# Design review: a minibinder against haloacid dehalogenase

Target, haloacid dehalogenase: MIASRITKAILVDAVHVFVRKDGSIDGQLHALLKQYPHRKILLTGADDVQMERFGLLKMPYEVFTLKHHPEKSDPAYYRKMLDHFALTSHDVVYFEHDAQAVVSARSVGIRTFHYDQDAKDLLALKEFLDMHFECESA

Starting binder: MSERGRSREERDRERKNRLYFIYDLRMDEYFARVKELRKEGSEEAKREEEEVKAEMKRFHREIEEAVQ

Folding the sequences together gives this model.
């Protein structure tokens, strides 16, 4: 099986999704992500103060930020992020809690699951990921 | 010729982006429906969940074919 057209990375929203505001990692979400061999990249807007406050300097995955310039609500955030990693929008899947960020990411072609930070529906998230990966055998 | 190919390439990328945007909206509807069915929990709801999932998988294949 060849992975060349297959998803290369799972993009993960940081605060309210992978980490709580106190910097603790959501252990069940982390365990779910470990089931996938794909590269994981945390996406945040955090500036230097927020990176420290939210524990983003000590993550098990790479963290990307543009320090609010621009915000995730601006599609340019996602274009700059993709350019930084030399990825296309079709190389990734994403999940994110903020509705404006979801629309923004989708507008540049990133397949995006809107993750409800309150419901924390890991079954739905797993179905989203599996549906995109079923033909890839990755 | 390369300028024309680049323009066509940009239009093709925009077309694929729109298809995946539509797909993502359909996925939102799918997950909302599945959440309702799981909350109900009846045997009829479990059967309907399997039907809705099968429909979503068929739609997934249609989108991937159209993206080609």

All structures and changes in binding described here were computed, and none was measured.

## The first helix and target Arg106

Mutating binder aspartate 24 to phenylalanine was predicted to be severely damaging. Asp24 had formed a salt bridge with target Arg106, rested against target Arg111 and hydrogen-bonded to the backbone of target Thr112. The candidate could not be placed reliably, plausibly because a bulky, nonpolar ring did not suit this polar site.

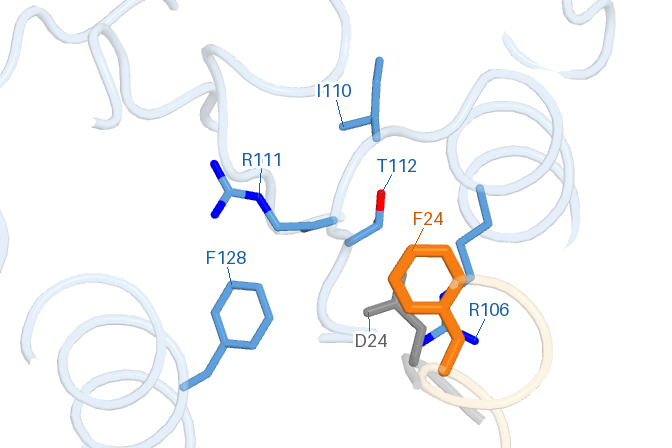
Aspartate 24 to phenylalanine beside target Arg106 and Thr112, with the old side chain gray, the new one orange and target residues blue. Throughout, dashed lines are the polar contacts of just the one model drawn; a bond that most other predictions lack is treated as absent in the text.

Changing binder phenylalanine 21 to tyrosine was predicted to be advantageous, and this candidate became the baseline. The ring stayed against target Arg106 but no longer met target Ser107. A hydroxyl may suit these polar surroundings, though no new contact explained the gain.

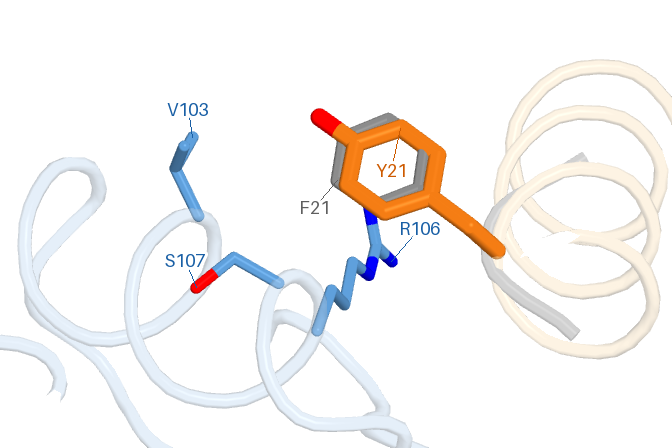
Phenylalanine 21 to tyrosine near target Arg106 and Ser107.

A candidate combining asparagine 17 to threonine, tyrosine 21 to aspartate and aspartate 24 to serine scored far below the baseline. Binder position 17 lost its hydrogen bonds to target His90 and the Val108 backbone, while binder Asp21 only grazed target Arg106. Binder Ser24 kept neither the salt bridge nor the backbone hydrogen bond. No single mutation could be blamed.

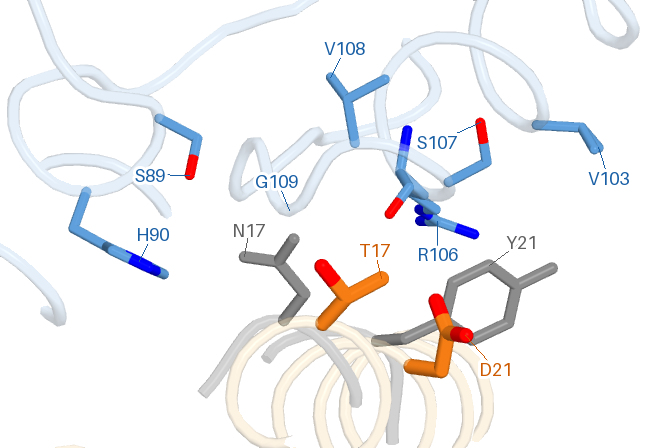
Asparagine 17 to threonine and tyrosine 21 to aspartate near target His90, Arg106 and Val108.

## Around target Glu127 and Met131

Together, lysine 16 to arginine, phenylalanine 31 to alanine and histidine 60 to tyrosine made the binder far less likely to bind, by the model. No dependable complex emerged. Previously, binder Lys16 had touched target His90, binder His60 had engaged target Met131, and binder Phe31 had nestled among target Phe113, Ala124, Glu127 and Phe128. Emptying that largely hydrophobic patch was one possible cause.

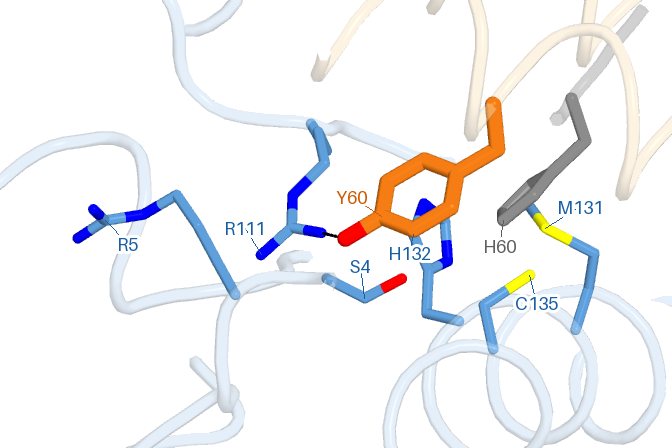
Histidine 60 to tyrosine near target Met131 and His132.

With lysine 53 to leucine, the binder was predicted to bind better, and the mutation was carried forward. Lys53 had no lasting target contact, and Leu53 only brushed target Glu127. Elsewhere, binder His60 reached target His132 and binder Glu64 gained a salt bridge to target Arg111, while binder Met27 left target Phe128. Leucine may have acted indirectly by settling the second helix.

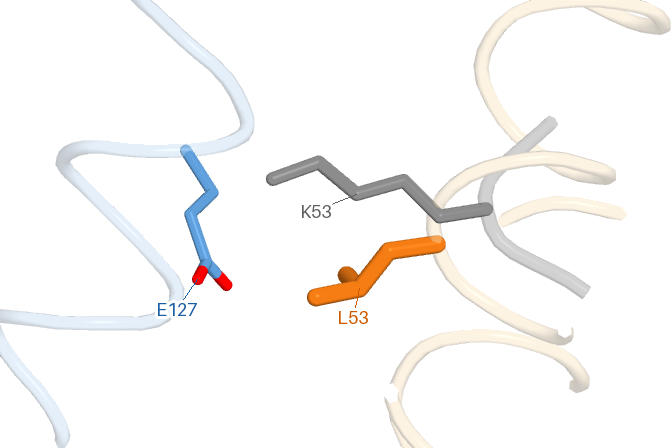
Lysine 53 to leucine near target Glu127.

## Target His90 and the Arg106 to Thr112 stretch

Alone, binder aspartate 24 to serine was predicted to be tolerated, and the baseline stayed unchanged. Serine still touched target Arg106 but gave up the salt bridge and the bond to target Thr112, while binder Tyr23 picked up contact with target Arg111. The negative charge therefore appeared dispensable.

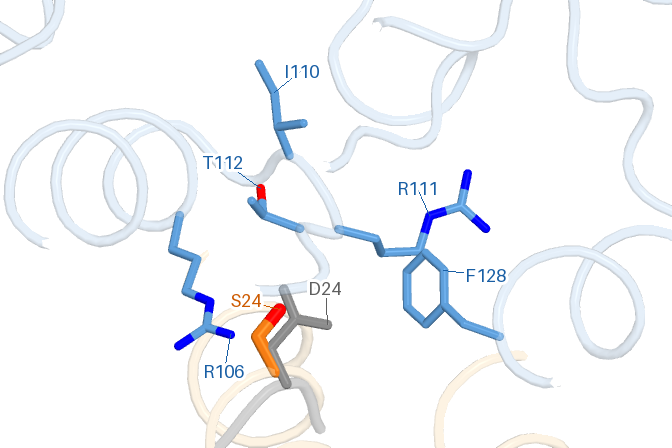
Aspartate 24 to serine near target Arg106, Arg111 and Thr112.

The next candidate carried lysine 16 to asparagine, aspartate 28 to tyrosine and histidine 60 to tryptophan, and was predicted to bind far worse. Its placement was uncertain. Losing the salt bridge from binder Asp28 to target Arg106 could have contributed, as could crowding at target Met131 and His132 or losing contact with target His90.

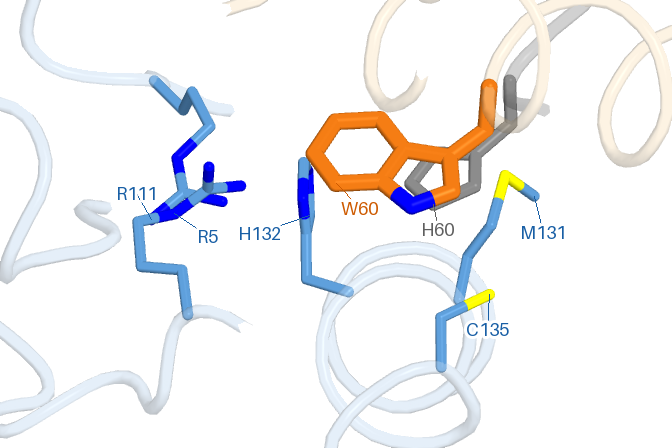
Histidine 60 to tryptophan, overlaid on the earlier design's pose, near target Met131 and His132.

Binder asparagine 17 to threonine scored about level with the baseline and was not kept. Threonine stayed against target Gly109 without the hydrogen bonds to target His90 and Val108. Since this mutation and binder Ser24 were each tolerated, their earlier poor result alongside Asp21 may have reflected that aspartate or the combined losses, although the baseline had since changed.

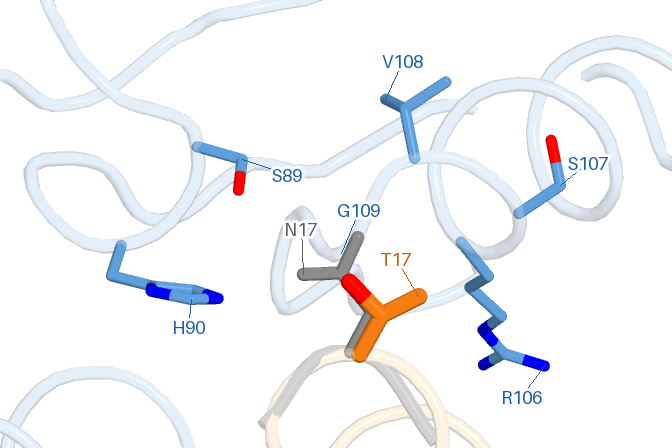
Asparagine 17 to threonine near target His90, Val108 and Gly109.

Combining asparagine 17 to threonine, tyrosine 21 to glutamine and aspartate 24 to asparagine made the binder more likely to bind, by the model, and all three entered the baseline. Binder Gln21 traded ring packing on target Arg106 for a hydrogen bond to the target Ser107 backbone. Binder Asn24 lost the salt bridge but bonded to the backbones of target Ile110 and Thr112, and binder Thr17 rested on target Gly109.

Binder Tyr20 also gained a hydrogen bond to target Arg111, binder Tyr23 leaned on that arginine, and binder Phe31 reached target Met131. Amides can donate hydrogen bonds as well as accept them, which may suit this exposed backbone, but the gain belonged to the set.

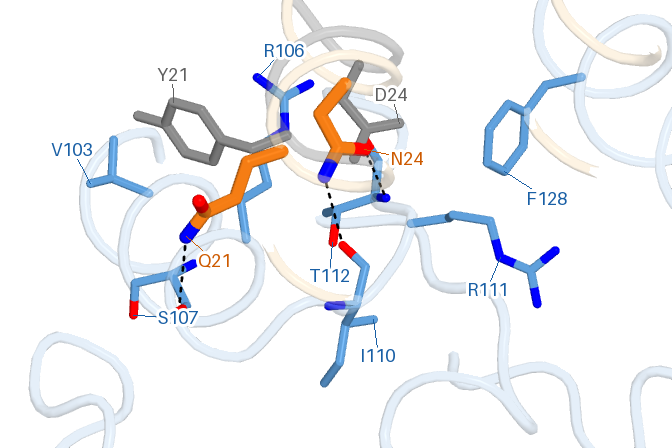
Aspartate 24 to asparagine and tyrosine 21 to glutamine near target Ser107, Ile110 and Thr112.

## Target Arg111 and the interface edges

Threonine 17 to glycine, tyrosine 20 to phenylalanine and arginine 38 to glycine were jointly predicted to be highly damaging. No trustworthy pose resulted. The mutations removed the binder Tyr20 hydroxyl, a likely partner for target Arg111, and the salt bridge from binder Arg38 to target Glu127. The flexible glycines may also have destabilized the first helix.

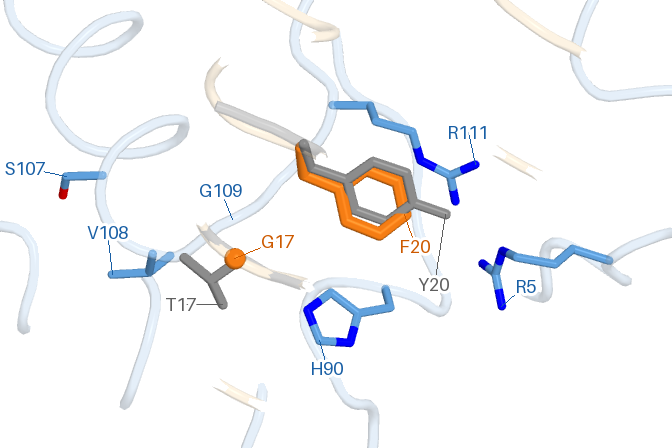
Tyrosine 20 to phenylalanine and threonine 17 to glycine, overlaid on the earlier design's pose, near target His90, Gly109 and Arg111.

Shortening binder isoleucine 63 to valine was predicted to be neutral and was not adopted. Neither side chain held a steady contact with the target. The hydrogen bond from binder Tyr20 to target Arg111 disappeared, suggesting that it was not essential.

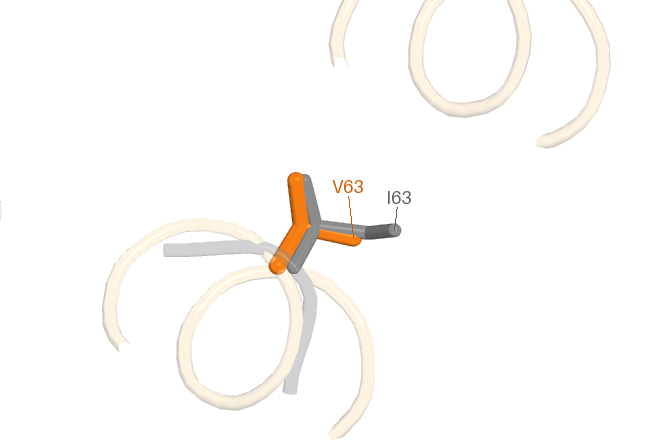
Isoleucine 63 to valine, with no target residue close enough to be drawn.

With aspartate 28 to asparagine, methionine 56 to arginine and glutamate 64 to lysine, the candidate scored far below the baseline. It found no convincing position on the target. Binder Asp28 and Glu64 had paired with target Arg106 and Arg111, respectively, and binder Met56 had lain against target Met131. Removing acids and adding positive charge probably clashed with this arginine-bearing surface, though the effects were not separated.

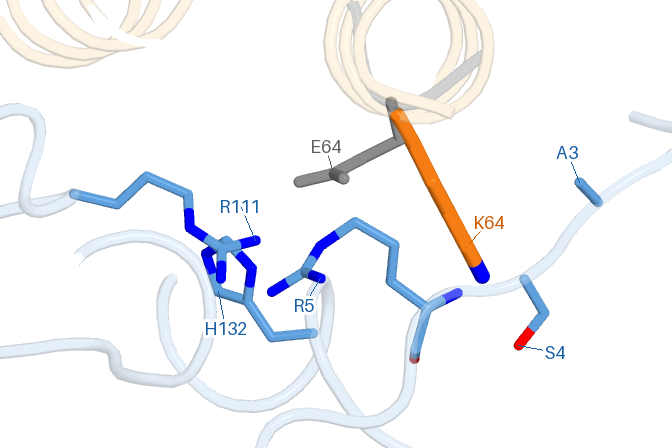
Glutamate 64 to lysine, overlaid on the earlier design's pose, near target Arg5 and Arg111.

## Along the first helix's contact face

Binder asparagine 24 to serine was predicted to bind about as well as the baseline, which kept asparagine. Serine preserved the contact with target Arg106 and the backbone bond to target Thr112, but not that to Ile110. Binder Gln21 shifted from target Ser107 to Arg106, and binder Tyr20 lost its hydrogen bond. A small polar residue again seemed sufficient.

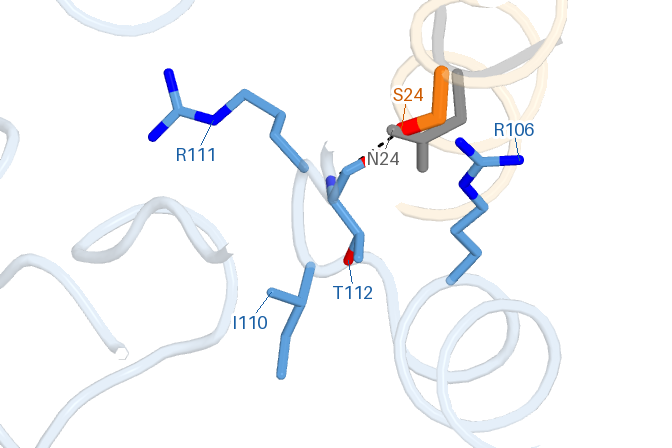
Asparagine 24 to serine near target Arg106, Ile110 and Thr112.

Asparagine 24 to histidine, glutamate 64 to aspartate and glutamate 65 to alanine left the binder much less likely to bind, by the model. Binder His24 bonded to target Thr112 but not Ile110, and the shorter binder Asp64 lost the salt bridge to target Arg111. Binder position 65 had no steady contact either way. Neighboring first-helix contacts with target Ser107, Gly109 and His132 also vanished. Histidine's bulk, the lost salt bridge or both may have been responsible.

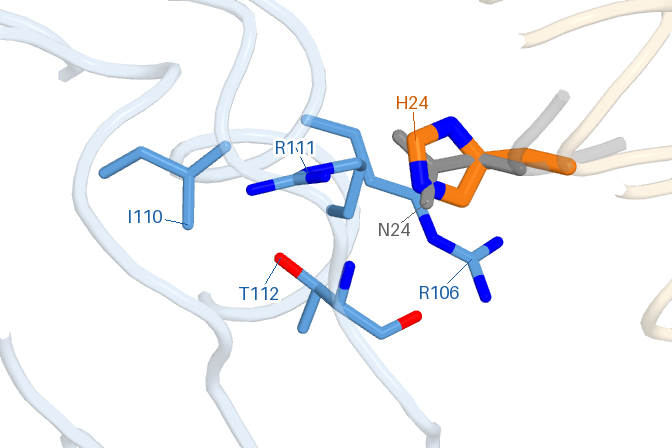
Asparagine 24 to histidine near target Arg106, Ile110 and Thr112.

Mutating binder phenylalanine 31 to tyrosine was predicted to be damaging. The ring kept its contacts with target Phe113 and Phe128 but lost those with Ala124, Glu127 and Met131. The added hydroxyl probably fitted poorly in this mostly nonpolar patch.

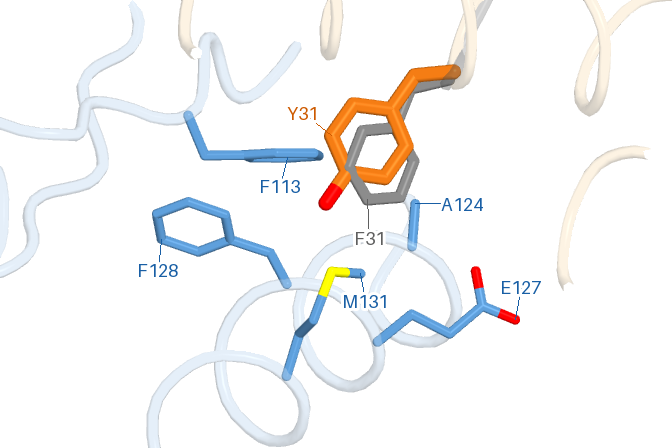
Phenylalanine 31 to tyrosine among target Phe113, Ala124, Glu127, Phe128 and Met131.

Binder threonine 17 to tyrosine scored below the baseline. Beyond target Gly109, tyrosine reached target Ser107 and Val108 and bonded to the Ser107 backbone. Meanwhile, binder Gln21 moved its hydrogen bond to the target Arg106 backbone, and binder Tyr20 lost its bond to target Arg111. The large ring may have disturbed its neighbors more than its new contacts repaid.

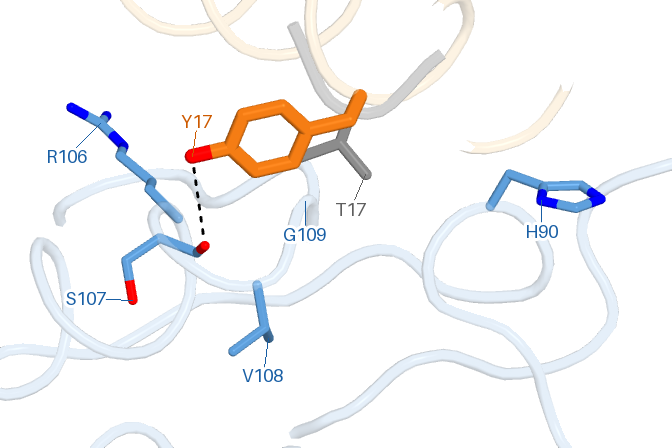
Threonine 17 to tyrosine near target Ser107, Val108 and Gly109.

## The whole interface

The best design carried asparagine 17 to threonine, phenylalanine 21 to glutamine, aspartate 24 to asparagine and lysine 53 to leucine. It was predicted to bind far better than the starting binder, with a confidently modelled interface.

Final binder: MSERGRSREERDRERKTRLYQIYNLRMDEYFARVKELRKEGSEEAKREEEEVLAEMKRFHREIEEAVQ

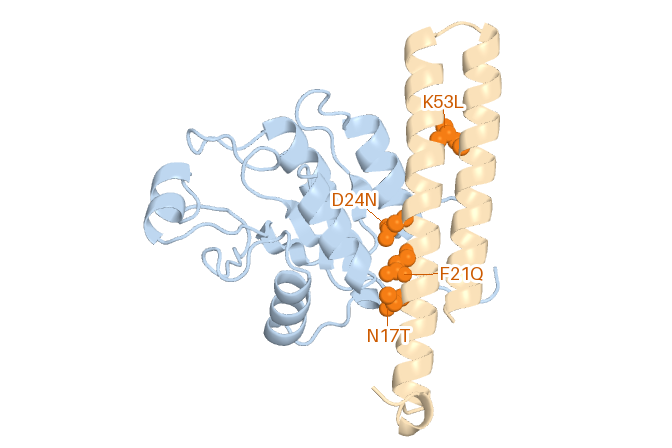
The final complex, with the target pale blue, the binder pale orange and side chains that differ from the start as orange spheres.

Along the target backbone from Ser107 to Thr112, the predictions favored modestly sized polar binder residues: threonine or asparagine at 17, and glutamine at 21 together with asparagine or serine at 24. Binder Tyr20 and Tyr23 covered target Arg111. On the hydrophobic patch around target Phe113, Phe128 and Met131, they favored binder Phe31, with Met27, Met56 and His60 alongside. Leucine was preferred to lysine at binder position 53, despite little direct contact.

The best design also retained salt bridges from binder Asp28, Glu64 and Arg38 to target Arg106, Arg111 and Glu127, respectively, though none was tested alone. Single mutations argued against phenylalanine at binder position 24 and tyrosine at 17 or 31. Combined mutations argued, less decisively, against glycines in the first helix, a truncated side chain at 31 and added positive charge facing the target's arginines.